Fitting a minibinder to a bacterial GIY-YIG nuclease

The surface this binder covers, on a bacterial GIY-YIG nuclease family protein, is a largely nonpolar helix face with a strand and turn on one side and a glycine-rich loop on the other. All structures and outcomes here come from computer prediction, not measurement.

Target sequence: MARTFSSLVRKQARELQAHSRNRLSLDPLYYVYALLDPRKPGSYLYTVGDKVVAFDHEPFYVGKGKGRRMYQHLEGCNLRGTHRKVQKINAIERAGYAPIVRQLSKEEPEATALAKEILLIAAVGRADLKSGPLTNHSDGGEGPAGQIISP

Starting binder, 67 residues: LARALERVAKLADRNPDQGARILKAMVEFYGSGLSEEDLEEVLRVARRFPPPVYREVVRALERVRSQ

Modelled complex:
């Protein structure tokens, strides 16, 4: 609501840099999410700058998404392959559980979501780097298509 | 923070505009937790960008530090 006067004037002053609102919904918005392992309840605290991110189960994946993206990992057609995330999901389901899906942010500008994704992956740590429990194969930040990056 | 900045530098090699936006957002989200060493590393990464972008990162750093 606070965008009446500022949506036109401040948008011109700031908006050569692109801006987000319904009029400006040409810029897609994204959220950050995590997948948690229900077999590993506990208190998992991760410091990001002056903030603490807390989970009640061990996180095993951090991602950026829009719409149903955070649930698509659990669809059967997406559970084929050798990605550590997929192997973890299959193991959870074989044990009689379902992965926990947790949205970590509201929908926000892509660069903000990417920044949070990258910071969270670094703070939680990747299993393939022996720095934490995440099955992520990259440090995040792949852009709008969600493409897998090379290390 | 160092690993995150390393990642941003790699992204900027492929897409400088996106890398710059990510770095600025990262500084803003990270907040007042930047050590002097972190600040130096942010500036080192920011120097890879054209001067207008570098200045935007510096302004973001100034906002965060003034909190």
């Amino acid at each position: 609501m606070a965008r009446t006067f500022s949506s036109l004037v401040r948008k011109q002053a700031r908006e050569l840099q692109a801006h987000s609102r319904n009029r400006l919904s040409l810029d897609p918005l994204y959220y950050v999410y995590a997948l948690l392992d229900p077999r590993k309840p506990g208190s998992y605290l991760y410091t990001v700058g002056d903030k603490v991110v807390a989970f009640d189960h061990e996180p095993f994946y951090v991602g950026k998404g829009k719409g149903r993206r955070m649930y698509q990992h659990l669809e059967g057609c997406n559970l084929r392959g050798t990605h550590r995330k997929v192997q973890k999901i299959n193991a959870i389901e074989r044990a009689g559980y379902a992965p926990i899906v947790r949205q970590l942010s509201k929908e926000e500008p892509e660069a903000t979501a990417l920044a949070k994704e990258i910071l969270l992956i670094a703070a939680v740590g990747r299993a393939d780097l022996k720095s934490g429990p995440l099955t992520n194969h990259s440090d995040g930040g792949e852009g709008p298509a969600g493409q897998i990056i090379s290390p | 923070l160092a690993r995150a900045l390393e990642r941003v530098a790699k992204l900027a090699d492929r897409n400088p505009d996106q890398g710059a936006r990510i770095l600025k957002a990262m500084v803003e989200f990270y907040g007042s937790g930047l050590s002097e060493e972190d600040l130096e590393e942010v500036l080192r990464v920011a120097r890879r960008f054209p001067p207008p972008v570098y200045r935007e990162v510096v302004r973001a750093l100034e906002r965060v530090r003034s909190q």

The binder's first helix meets the loop around target Asp139, while its second runs along the target helix toward target Lys51. Each mutant is built on the current lead, initially this starting binder, and compared with it.

Might p.Ala4His/p.Gly31Ile make this a weaker binder? Yes, it is predicted to be far weaker. Binder Ala4 grazes target Ile118, Leu119 and Ala122, and binder Gly31 skims target Asp50 and Lys51. Larger side chains may crowd either spot, but the mutant cannot be placed reliably enough to tell.

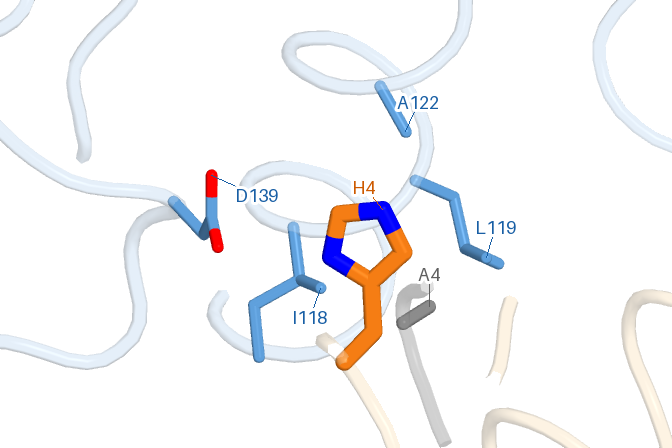
Binder p.Ala4His near target Ile118, Leu119 and Ala122, with the old side chain gray, the new one orange and target residues blue. Only one of the repeated predictions is pictured each time, with dashes for its possible hydrogen bonds; the description keeps to bonds found in a majority of the models.

True or false: p.Arg7Lys/p.Phe29Gln/p.Ser32Lys changes binding very little. False; predicted binding deteriorates. Binder Phe29 nestles among target Val48, Lys51, Lys116 and Leu119, whereas polar glutamine reaches only target Thr112. Binder Lys32 gives up serine's hydrogen bonds to target Asp50. These losses probably outweigh binder Lys7's new salt bridge to target Glu142.

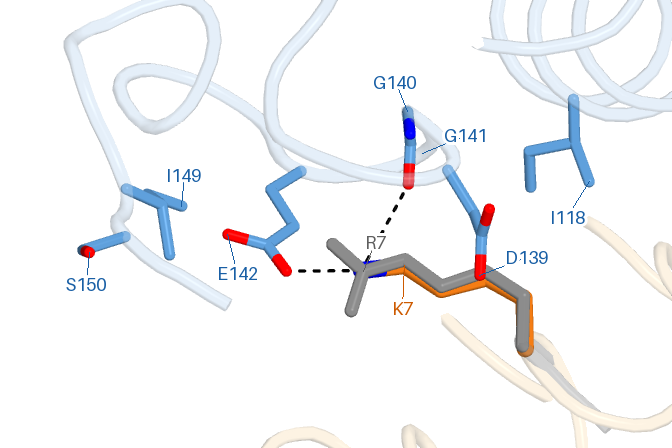
Binder p.Arg7Lys near target Ile118, Asp139 and Glu142.

Does p.Ile22Val/p.Phe29Pro give a better or a worse binder? A worse one, by prediction. Binder Val22 keeps isoleucine's contacts with target Ala111, Leu114 and Ala115, but binder Pro29 abandons the aromatic ring's site and the binder shifts. Proline, which also disrupts helices, is the likelier cause.

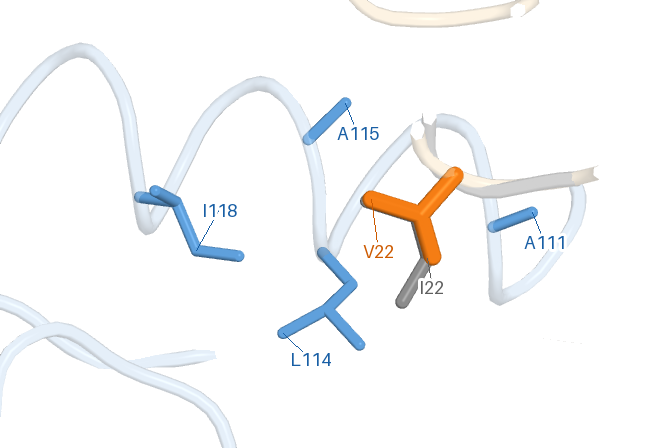
Binder p.Ile22Val near target Ala111, Leu114 and Ala115.

Does p.Ile22Leu/p.Gly33Ala outperform the current lead? No, it is predicted to underperform badly. Binder Leu22 trades target Ala111 for Ile118, and binder Ala33 presses against target Gly49 and Asp50. Binder Arg7 loses its packing against target Ile118 and Asp139, suggesting that either substitution may unsettle the fit elsewhere.

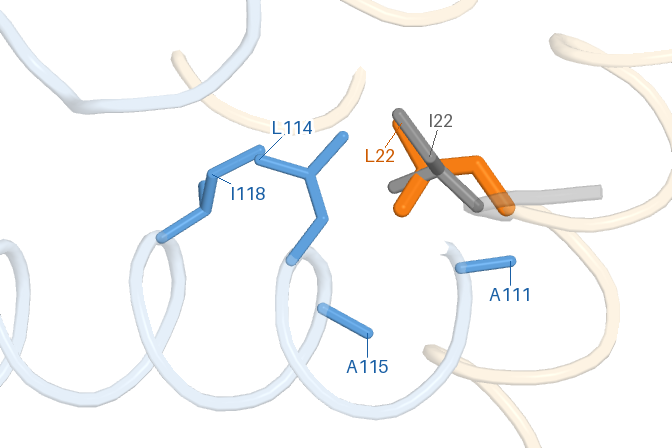
Binder p.Ile22Leu near target Ala111, Leu114 and Ile118.

Does p.Ile22Val/p.Phe29Trp retain less affinity? No, it is predicted to hold more, and becomes the current lead. Binder Val22 again preserves isoleucine's contacts. Binder Trp29 keeps phenylalanine's, including a backbone hydrogen bond to target Lys51, and adds target Leu120. The larger ring plausibly fills the site better, though it is not tested alone.

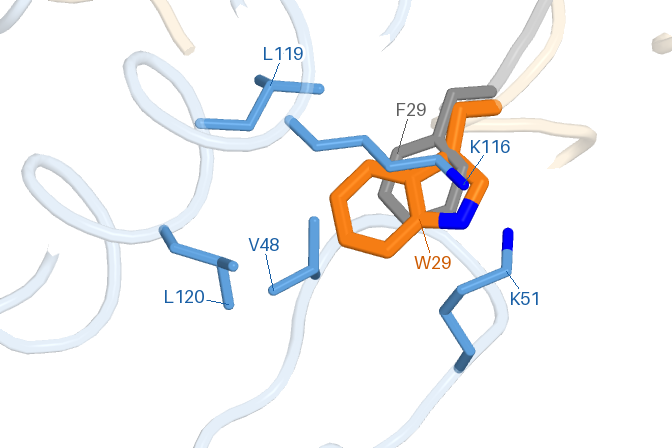
Binder p.Phe29Trp among target Val48, Lys51, Lys116, Leu119 and Leu120.

Would p.Arg14Lys/p.Met26Glu weaken binding? Yes, greatly, in the prediction, and no dependable complex emerges. Binder Arg14 has no lasting target contact, but binder Met26 rests on target Ala115, Ile118 and Leu119. Burying a charge against that nonpolar patch is probably the larger cost.

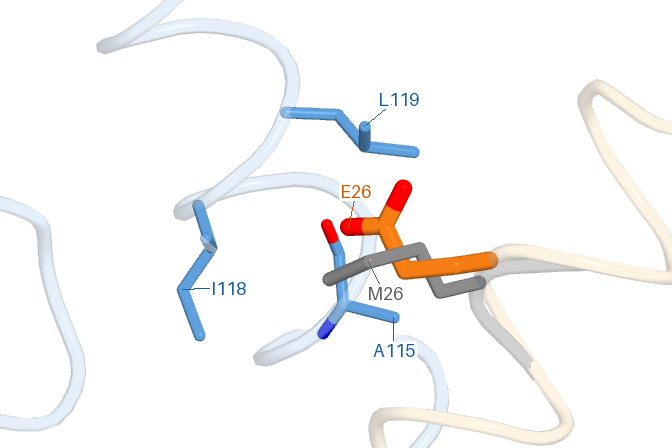
Binder p.Met26Glu, overlaid on the current lead's pose, near target Ala115, Ile118 and Leu119.

True or false: p.Arg7Lys/p.Lys10Arg/p.Tyr30Gln makes little difference. False; computed binding declines. Binder Arg10 gains a salt bridge to target Asp139, but binder Lys7 lacks the one arginine makes to target Glu142 in the current lead. Binder Gln30 hydrogen-bonds to target Gly49 yet loses tyrosine's contact with target Val48, so the ring may be missed.

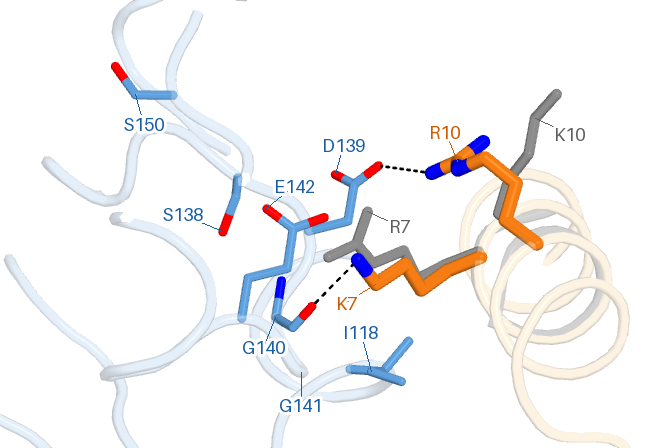
Binder p.Arg7Lys/p.Lys10Arg near target Asp139, Gly140 and Glu142.

Is the binder better or worse with p.Arg7Leu/p.Trp29Asp? The prediction is far worse, with no trustworthy placement. Leucine cannot reproduce binder Arg7's hydrogen bond to target Gly140 or its salt bridge to target Glu142. Aspartate puts a small charged group where binder Trp29 covers nonpolar surface. Either could be costly.

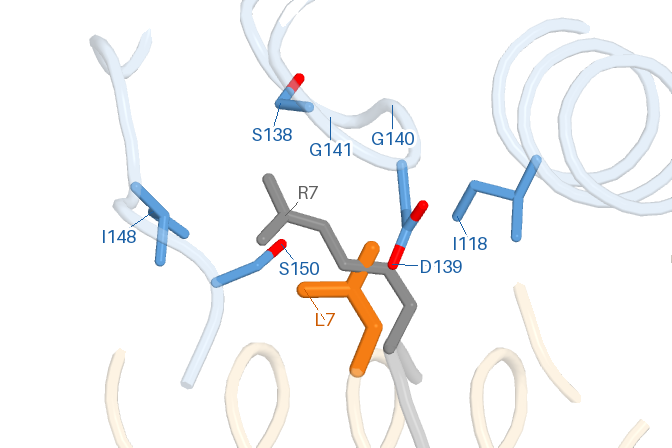
Binder p.Arg7Leu, overlaid on the current lead's pose, near target Ile118, Asp139 and Gly140.

Does p.Leu11Arg/p.Val22Leu beat the current lead? No, its predicted binding falls short. Binder position 11 only brushes the target with either side chain. Binder Leu22 again exchanges target Ala111 for Ile118, hinting that valine's branching near the backbone suits this spot better.

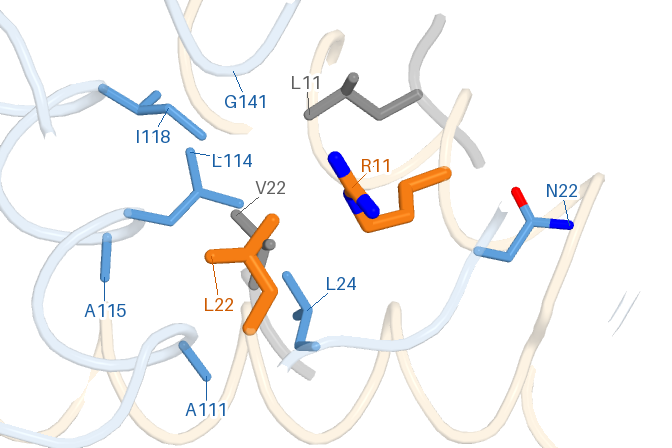
Binder p.Leu11Arg/p.Val22Leu near target Ala111, Leu114, Ile118 and Gly141.

Does p.Leu11Phe/p.Gln18Leu give up affinity? No, predicted affinity stays about the same, and the current lead stands. Both binder positions go from glancing contact to resting on target Leu114, with Leu18 also reaching target Ala111. The added nonpolar contact brings no evident benefit.

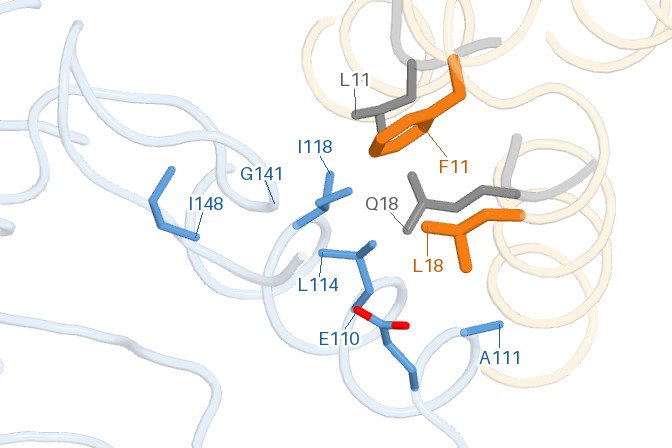
Binder p.Leu11Phe/p.Gln18Leu near target Ala111 and Leu114.

Might p.Leu11Trp/p.Arg14Tyr/p.Val22Lys make a weaker binder? Yes, a much weaker one is predicted. Binder Trp11 newly lies along target Glu142 to Pro144, and binder Tyr14 also meets that proline. Binder Lys22 keeps target Leu114 but loses Ala111 and Ala115, and its charge probably suits this nonpolar face poorly.

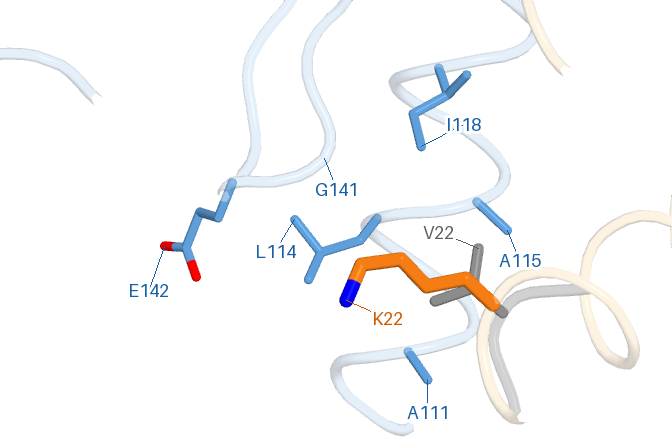
Binder p.Val22Lys near target Ala111, Leu114 and Ala115.

True or false: p.Leu11Ile/p.Arg21Glu/p.Met26Ile/p.Pro52Arg leaves binding much as it is. False; predicted binding improves, making this the current lead. Where binder Arg21 only grazes target Ala111, Glu21 forms a salt bridge with target Arg23 and a hydrogen bond to target Leu24's backbone. Binder Ile26 keeps target Ala115 and Leu119 but drops Ile118, which binder Ile11 just skims; binder Arg52 stays clear. The new polar contacts may help, but the credit cannot be divided.

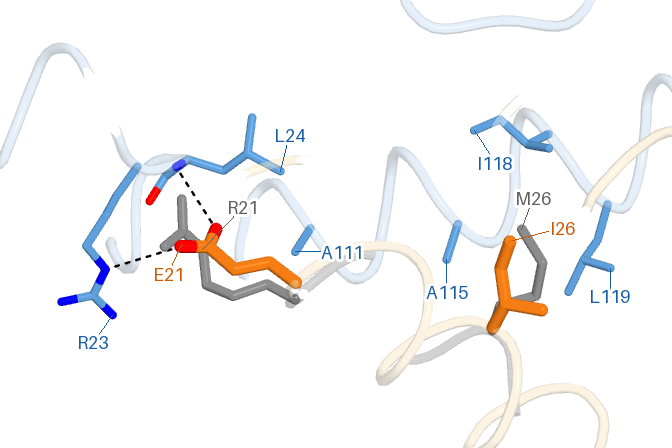
Binder p.Arg21Glu/p.Met26Ile near target Arg23, Leu24, Ala115 and Leu119.

Does p.Gln18Phe/p.Glu56Gln help or hurt? It hurts predicted binding. Binder Gln18 lies against target Arg23 and Leu24, whereas phenylalanine turns to target Glu110, Ala111 and Leu114. Binder position 56 stays off the interface. Binder Glu21 loses its hydrogen bond to target Leu24, which may contribute.

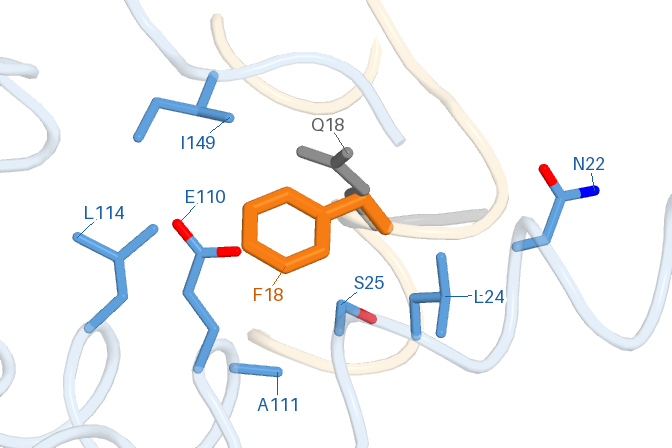
Binder p.Gln18Phe near target Leu24, Glu110, Ala111 and Leu114.

Does p.Asp17Glu/p.Gln18Glu outperform the current lead? No, it underperforms in the prediction. Binder Glu17 gains a salt bridge to target Arg23, but binder Glu18 keeps only target Leu24, from which binder Glu21 detaches. The clustered acids may compete for one arginine.

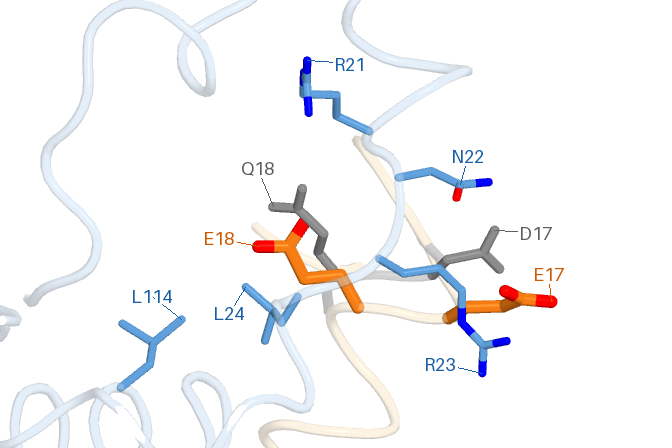
Binder p.Asp17Glu/p.Gln18Glu near target Arg23 and Leu24.

Does p.Arg3His/p.Ala4Val/p.Ile11Leu/p.Trp29Gly retain less affinity? Yes, far less is predicted. Binder His3 escapes arginine's like-charge approach to target Arg126, but trades the salt bridge to target Asp139 for a hydrogen bond. Binder Val4 and Leu11 add nonpolar contacts. Binder Gly29 loses all the ring's packing, and binder Tyr30 and Ser32 lose backbone hydrogen bonds to target Asp50, suggesting the ring steadies that whole end.

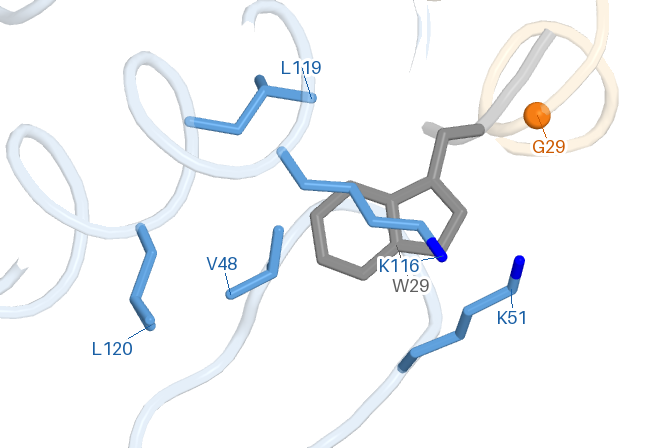
Binder p.Trp29Gly near target Val48, Lys51, Lys116 and Leu119.

Would p.Glu21Arg/p.Val22Ile/p.Ile26Met/p.Trp29Phe weaken the binder? Yes, these returns to starting residues lower predicted binding. Binder Ile22 and Met26 regain target Ala111 and Ile118 respectively, and binder Phe29 touches the same residues that tryptophan does in the current lead. Binder Arg21 forfeits the links to target Arg23 and Leu24, a possible cause, along with the smaller ring.

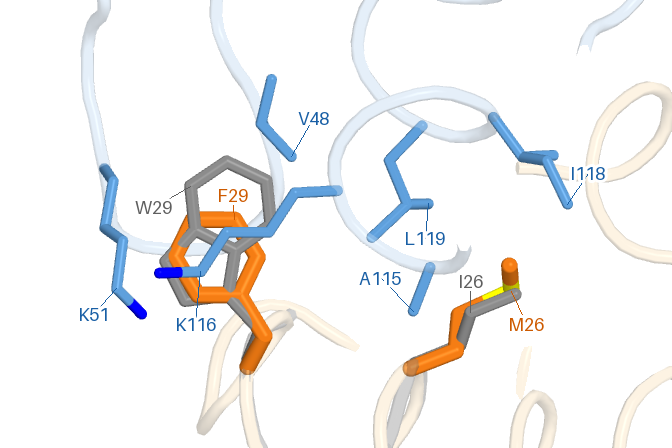
Binder p.Ile26Met/p.Trp29Phe, with the old binder overlaid on the new pose, near target Val48, Lys51, Ile118 and Leu119.

True or false: p.Asp17Arg/p.Gln18Phe/p.Lys24Leu hardly changes binding. False; predicted binding improves, and this becomes the current lead. Binder Phe18 again moves onto target Glu110, Ala111 and Leu114, while binder Glu21 loses its salt bridge and hydrogen bond. Binder Arg17 and Leu24 make no lasting target contact. The same phenylalanine appears in an earlier mutant that fares worse, so contacts alone do not explain the gain.

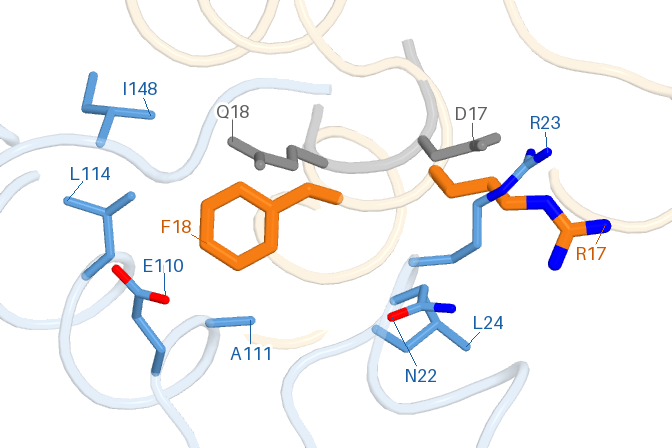
Binder p.Asp17Arg/p.Gln18Phe near target Arg23, Glu110, Ala111 and Leu114.

That mutant is the best overall, with a confidently modelled interface and far better predicted binding than the start.

Final binder: LARALERVAKIADRNPRFGAEVLLAIVEWYGSGLSEEDLEEVLRVARRFPPRVYREVVRALERVRSQ

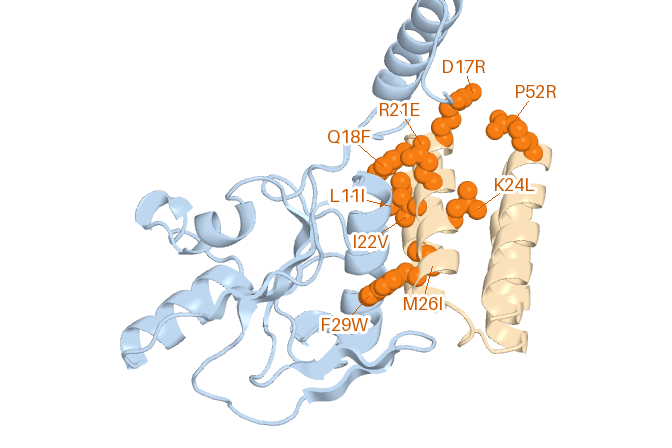
The final complex, with the target pale blue, the binder pale orange and side chains that differ from the start as orange spheres.

The predictions favor a large aromatic at binder position 29, preferably tryptophan, among target Val48, Lys51, Lys116, Leu119 and Leu120. Beside it, binder Tyr30 and Ser32 hold the turn at target Asp50. Along the target helix, they favor compact nonpolar side chains such as binder Val22 and Ile26, with Phe18 useful only in some sequence contexts. Binder Arg3 and Arg7 suit the acidic loop around target Asp139. Binder Glu21 can engage target Arg23, although the best design does without that bridge.

The predictions argue against small or polar residues at binder position 29, charges at 22 or 26, and leucine at 22. Enlarging binder Ala4, Gly31 or Gly33 also looks risky, though each such change is tested only alongside others.